An acid-lined pocket poses an awkward chemical problem: its carboxylates are well solvated by water, and a binder that covers them has to offer something in return. This site on a bacterial aminoglycoside 6'-N-acetyltransferase, an antibiotic resistance enzyme, mixed aspartates and glutamates with aromatic side chains and loop backbone. Every structure and outcome here was computed, and none comes from a binding measurement.

Target sequence: MSDTPATSPGQPAMKLRPATPADLDLLRHWDEQPHVIAADPNDDWGWEMELARNPDWREQLIAELDSRPIGFMQIINPALEDSHYWGDVPENLRAIDIWIGEARDLGRGYGTRMMELALDRCFADPAVTAVLIDPLASNVRAHRFYERIGFRFLERRRFGEDDCFVFRLERAEYSYK

The starting design, a 69-residue minibinder: PGYFTANFLRKELKKFMKKQGQTKVSEEIIKEFFEYLKEKGLAKNAENLAKSYGFKSEEEFFKYLAKKA

This is the structural model for those sequences.
Amino acid sequence: MSDTPATSPGQPAMKLRPATPADLDLLRHWDEQPHVIAADPNDDWGWEMELARNPDWREQLIAELDSRPIGFMQIINPALEDSHYWGDVPENLRAIDIWIGEARDLGRGYGTRMMELALDRCFADPAVTAVLIDPLASNVRAHRFYERIGFRFLERRRFGEDDCFVFRLERAEYSYK
Amino acid sequence: PGYFTANFLRKELKKFMKKQGQTKVSEEIIKEFFEYLKEKGLAKNAENLAKSYGFKSEEEFFKYLAKKA
Repeated sequence: MSDTPATSPGQPAMKLRPATPADLDLLRHWDEQPHVIAADPNDDWGWEMELARNPDWREQLIAELDSRPIGFMQIINPALEDSHYWGDVPENLRAIDIWIGEARDLGRGYGTRMMELALDRCFADPAVTAVLIDPLASNVRAHRFYERIGFRFLERRRFGEDDCFVFRLERAEYSYK
Repeated sequence: PGYFTANFLRKELKKFMKKQGQTKVSEEIIKEFFEYLKEKGLAKNAENLAKSYGFKSEEEFFKYLAKKA
């Protein structure tokens, strides 16, 4: 919740802010980007309906670099998420979705900074002990990215039409960094 | 991957109805759609969504989805 823009000389500030209905056109634009489609070819985020909802089990967030939107993150409590996408799981977990919207913003370390902000948010709740993420099994670049952050491969798992790898990061391993 | 949303199900239902040549939702179409969701491995997810929106049954939920423009 803290919206404290830190001014560090020589480094642009990054923050996560709630996505709102005002972001509808931007998120629809990002949905059409080839690298976003390649990562989530079967997803329909339902932005018009979902941006108007604020269930307690979900945060939908826009990552901004000096007020410029660069990406999207979703953090959920998978035990409480409406569709039970993750199945019946204990309440000590969070699950993250992340993507960068524009191709020109790829490969600049922004994903790492975004993930660090999101993980700090997740682990600020002492009840949360692990975080899950489920890239496509075919998305090797994402696997390497999550492994560099400290996630470990847990299993291959099908979610509807998507064939995914499930990765998990324990609080103890993140905090020890 | 994204999550199984009500909007996703609404779009799937409308595509299913169109393939069946139907413009009105009926008990028969809803029952056939539920079987289609079972074949796709999505029936439990749809049931959970219906509950989260406060519907007593998936039939009521699917009727609601079919009416949304």

The binder met the site with its N-terminal loop and three helices. Each mutant was compared with the template, meaning the best design up to that point.

The mutant F4→N/N7→K/K68→I underperformed in silico. In the template, F4 lay against target S83, Y85 and G160, N7 hydrogen-bonded to target D44, and K68 only grazed target M49. The mutant could not be placed reliably, and the loss could not be assigned to any one replacement.

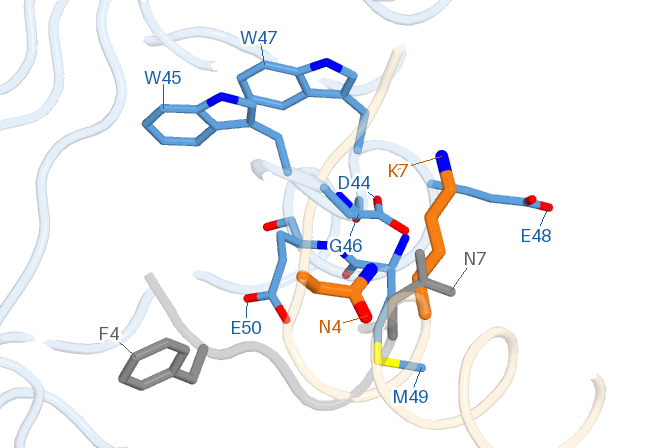
F4→N and N7→K overlaid on the template's pose near target D44, G46 and E50, with old side chains gray, new ones orange and target residues blue. The close-ups each come from a single predicted structure, whose polar contacts are dashed; the discussion ignores those that don't recur across predictions.

N48→G/Y53→D/K68→M was predicted to bind worse, with no dependable pose. Glycine removed the helix 3 side chain resting on target S83 and H84. Aspartate put a negative charge near target E50, though also near target R53. Either change may have hurt.

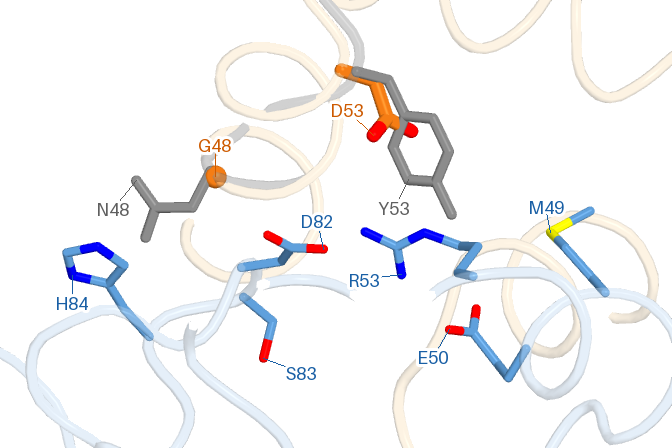
Y53→D and N48→G overlaid on the template's pose beside target E50, R53, S83 and H84.

For F4→M/F8→H/L49→F, the predicted effect was negative. All three original residues supplied packing: F4 around target Y85, F8 on target D44, and L49 on target D82 and S83. Reshaping them together left the binding mode uncertain.

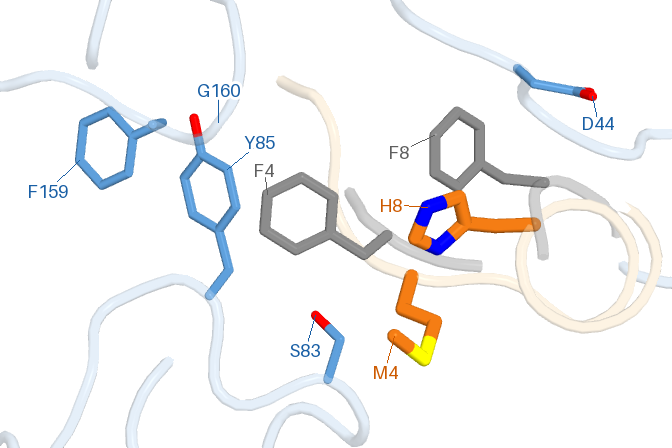
F4→M and F8→H with target D44, S83, Y85 and G160.

P1→E underperformed in silico. The proline had nestled against target D134, D162 and C164. Glutamate among those acids would be expected to meet repulsion, a plausible reason why no convincing pose emerged.

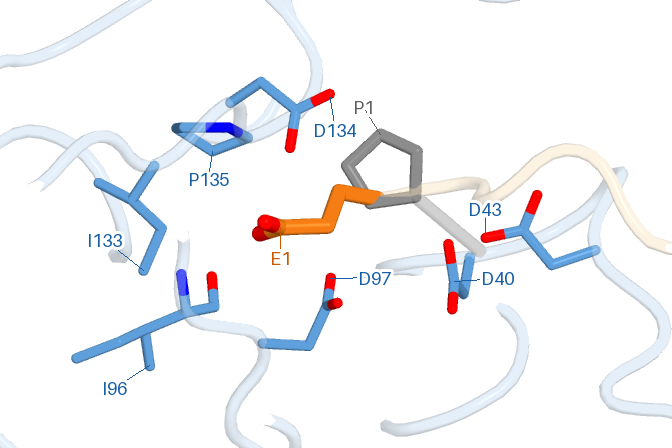
P1→E with target D40, D43, D97 and D134.

The predicted effect of F8→L/K40→I/N45→M was negative. These replacements took away the ring on target D44, the lysine paired with target E161, and the amide bonded to the backbone of target S83. Greasy side chains could not reproduce the polar interactions, but the unsettled model singled out no cause.

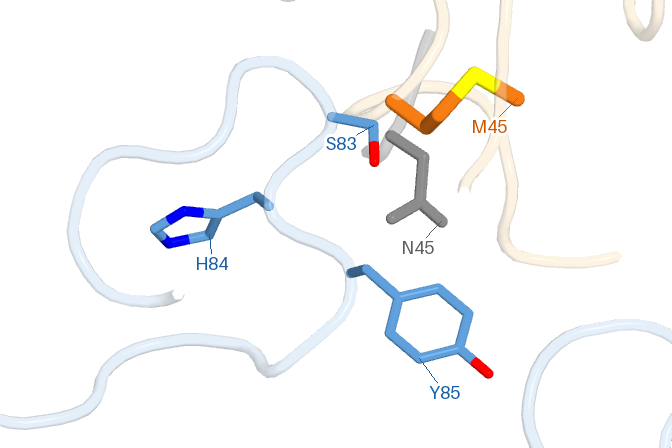
N45→M beside target S83, H84 and Y85.

N7→R on its own was predicted to bind worse. Asparagine had hydrogen-bonded to target D44 while fitting against target G46; with arginine, the pose became unreliable. Both long cations tried here had now appeared in poorer designs, suggesting that fit mattered more than charge at this spot.

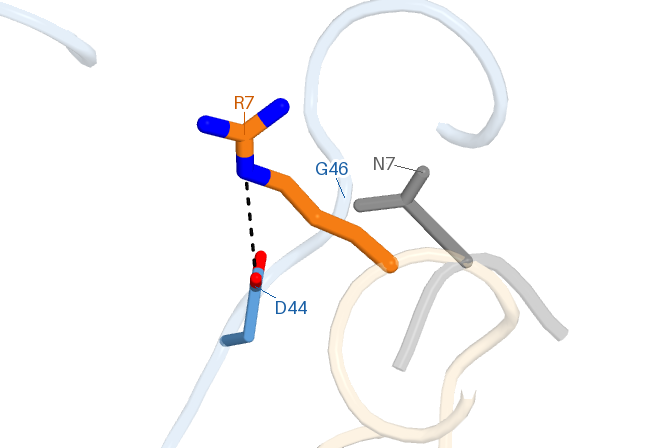
N7→R beside target D44 and G46.

T5→S/L42→M/S52→M underperformed in silico and lacked a credible pose. T5 and L42 had only brushed the target, whereas S52 sat against target D82. Methionine may have crowded that aspartate, but it was never tested alone.

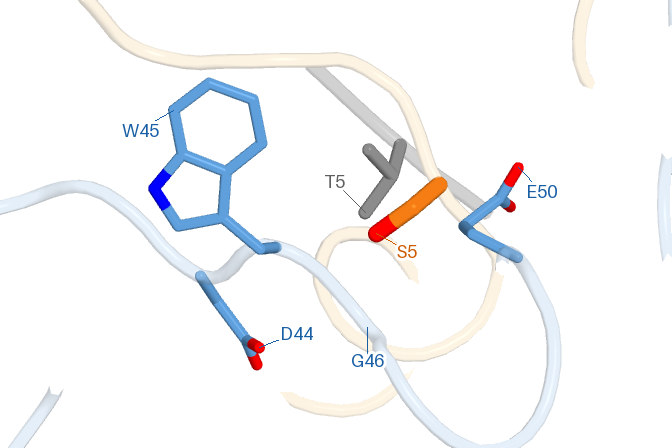
T5→S with target D44, W45, G46 and E50.

F4→Y outperformed the template in silico. The ring kept its place on target S83 and Y85, and the residue now hydrogen-bonded to the backbone of target F159 and G160. The added hydroxyl probably tied the ring to that side of the pocket. Binder P1 also picked up contact with target P135. This mutant became the template.

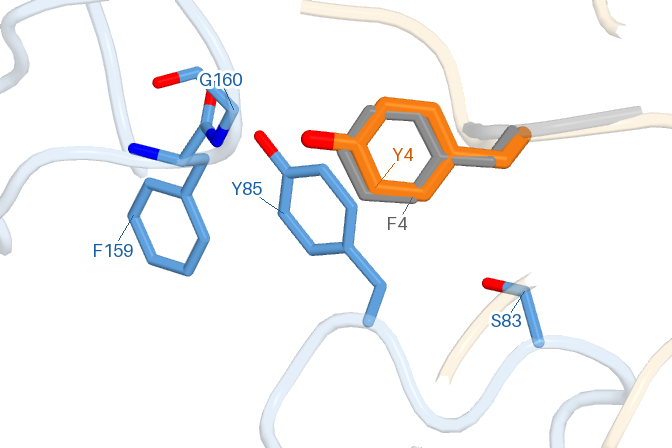
F4→Y among target S83, Y85, F159 and G160.

S52→A left predicted binding about the same. In the new template, serine hydrogen-bonded to the side chain and backbone of target D82; alanine kept only the packing. Contacts shifted elsewhere, with P1 losing some and Y3 gaining some. The serine's bonds seemed dispensable, but the template stayed as it was.

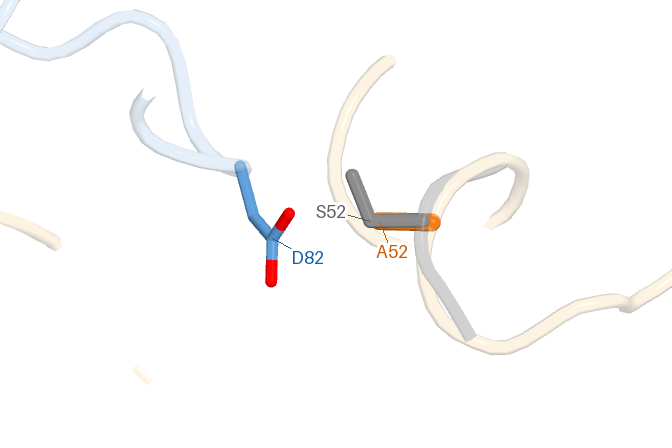
S52→A beside target D82.

P1→N/G2→A/Y4→F was predicted to bind far worse. It removed the proline from target D134, P135 and C164, enlarged the glycine whose backbone bonded to target D43, and stripped Y4 of its hydroxyl. No trustworthy pose remained. That reversal at position 4 probably contributed, though the other replacements may have too.

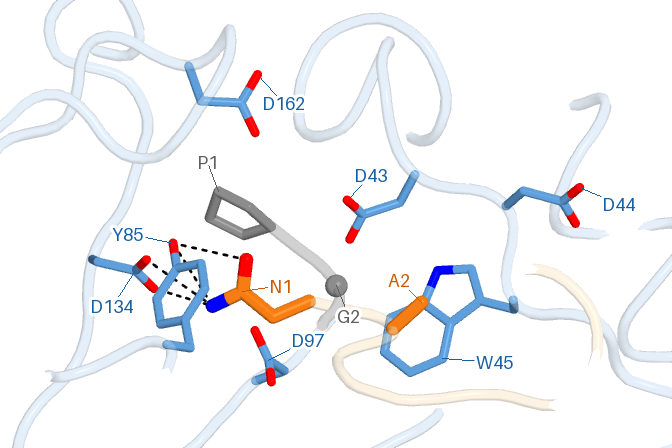
P1→N and G2→A with target D43, D97, D134 and D162.

With Y4→F/A6→K/K68→R, the predicted effect was strongly negative. The hydroxyl was again missing, and a long lysine replaced the small alanine tucked against target M49. K68 had made little contact. Lost bonding or crowding could explain the result, but the placement was too doubtful to tell.

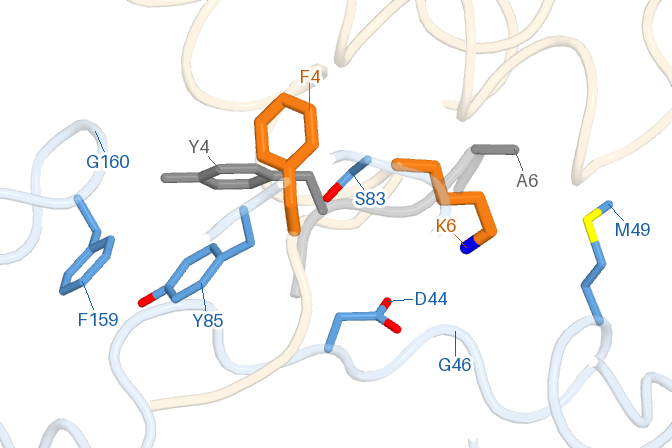
Y4→F and A6→K with target M49, Y85, F159 and G160.

G2→Y/Y3→N/S52→K underperformed badly in silico. Y3 had filled a space lined by target I76, E81, Y85 and W86, which asparagine was probably too small to occupy. Much larger side chains also arrived beside target D43 and D82. Without a firm pose, these effects were inseparable.

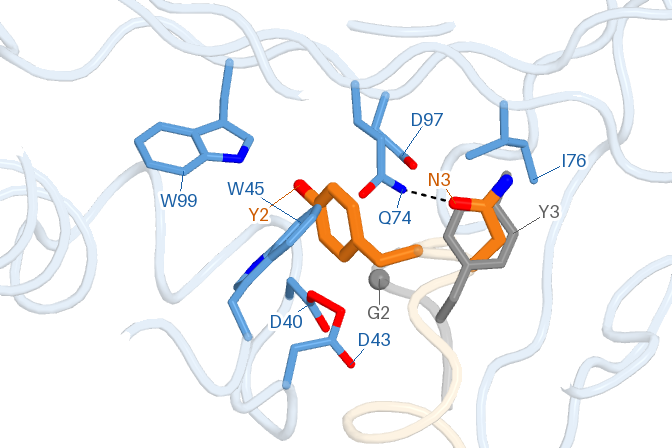
Y3→N and G2→Y with target D43, W45, Q74 and I76.

K11→N/N45→T/Y53→F was predicted to bind worse, and its pose was uncertain. Each replacement disturbed a polar link: K11's salt bridge to target D44, N45's bonding to the backbone of target S83 and H84, and Y53's bonding to target E50 and R53. Their individual worth remained unknown.

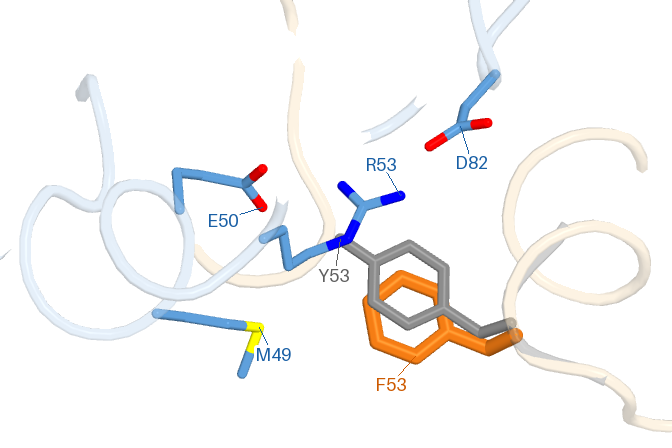
Y53→F overlaid on the template's pose near target M49, E50 and R53.

G2→T/N48→Y/S52→A outperformed the template by a wide margin in silico. T2 preserved the backbone bond to target D43, packed against target D43 and W45, and added hydrogen bonds to target Q74 and D97. Y48 covered target S83 and H84 as asparagine had, while A52 rested on target D82. Nearby, P1 exchanged target D134 for L136 and D162, and Y3 exchanged target W86 for W57.

S52→A alone had been neutral, which pointed toward the other two replacements. Threonine offered the clearest new chemistry, a compact hydroxyl-bearing side chain next to an acid, but its share was not isolated. All three were carried forward in the new template.

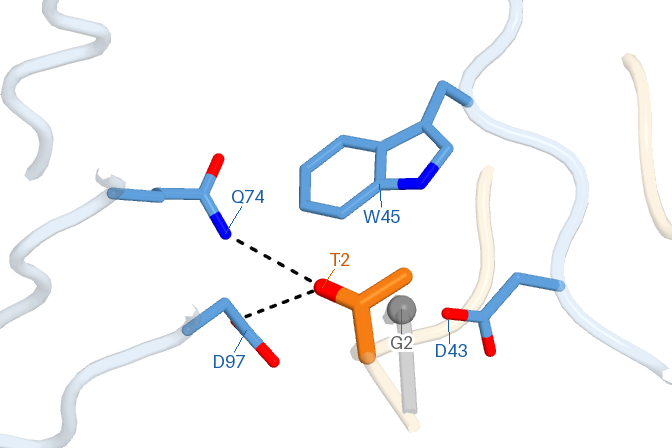
G2→T among target D43, W45, Q74 and D97.

The predicted effect of N7→G/Q20→M/K40→L was strongly negative. Glycine lost asparagine's hydrogen bond and kept only a glancing contact with target D44. L40 still touched target E161 but could not form a salt bridge, and position 20 had no lasting target contact in either form. New hydrogen bonds from T2 and K11 evidently did not compensate, and P1 lost much of its packing.

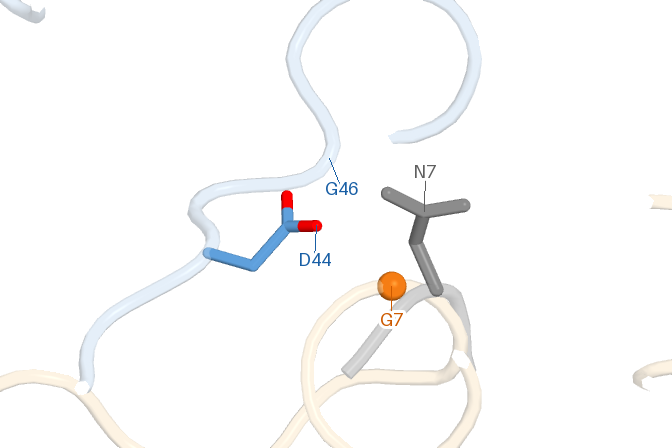
N7→G beside target D44 and G46.

Y4→E was predicted to bind far worse. Tyrosine had spanned the gap from target S83 and Y85 to the backbone of target F159 and G160. Glutamate lacked the ring and brought another negative charge into an acidic site, which probably explained the absence of a stable predicted pose.

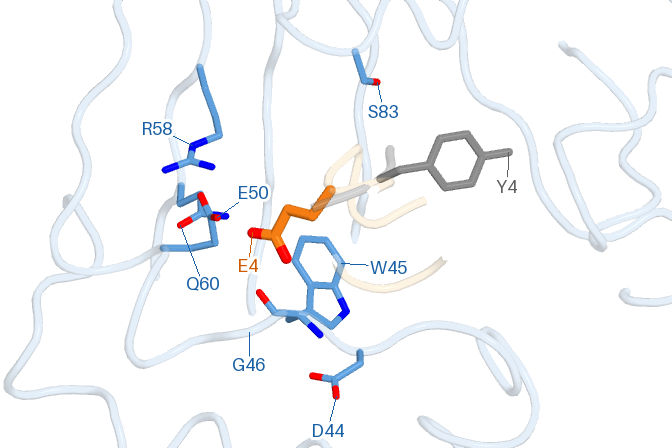
Y4→E with target D44, E50, R58 and S83.

F8→Y performed about as well as the template in silico. Either ring lay against target D44, and the hydroxyl gained no hydrogen bond to the target. Unlike at position 4, it apparently had no useful partner, and the template kept F8.

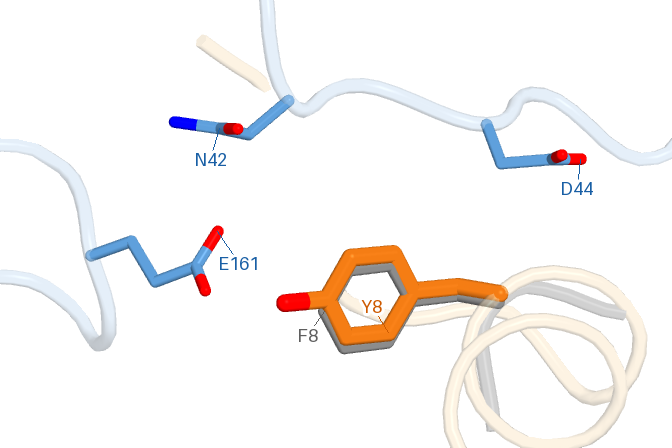
F8→Y with target N42, D44 and E161.

N7→G alone underperformed sharply in silico. The bonding and packing with target D44 disappeared, leaving a faint touch on target G46, and glycine may also have loosened helix 1. This replacement was therefore sufficient for a large loss, without Q20→M or K40→L.

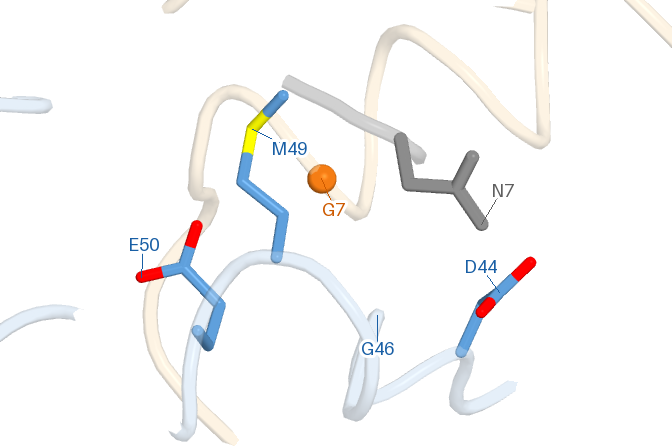
N7→G with target D44, G46, M49 and E50.

The best design overall combined G2→T/F4→Y/N48→Y/S52→A. It was predicted to bind far better than the starting design, with a confidently modelled interface.

Final sequence: PTYYTANFLRKELKKFMKKQGQTKVSEEIIKEFFEYLKEKGLAKNAEYLAKAYGFKSEEEFFKYLAKKA

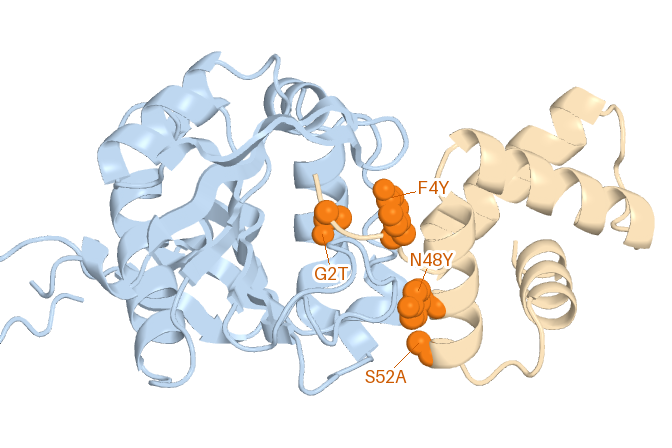
The final complex, with the target pale blue, the binder pale orange and the side chains that differ from the start as orange spheres.

For this target, the predictions favored a close-fitting N-terminal loop rich in neutral hydrogen-bonding groups. The firmest evidence was for tyrosine at binder position 4, with its ring on target S83 and Y85 and its hydroxyl able to reach the opposite backbone, and for asparagine at position 7, against target D44 and G46. Proline at position 1 was preferred to glutamate. Threonine at position 2, reaching target Q74 and D97, and tyrosine at position 3, against target W57, I76 and Y85, belonged to the best arrangement, though neither was tested separately.

Around that core, the models accepted either phenylalanine or tyrosine at binder position 8 and either serine or alanine at 52. The best design also kept K11 and K40 paired with target D44 and E161, with N45, Y48 and L49 along the target's D82–H84 loop and Y53 at target E50, all supported only by combined replacements. The predictions argued against acids at positions 1 and 4, against losing the tyrosine hydroxyl at 4, and against either glycine or a long cation at 7. Even on so acidic a surface, they favored a polar group that fitted over simply adding positive charge.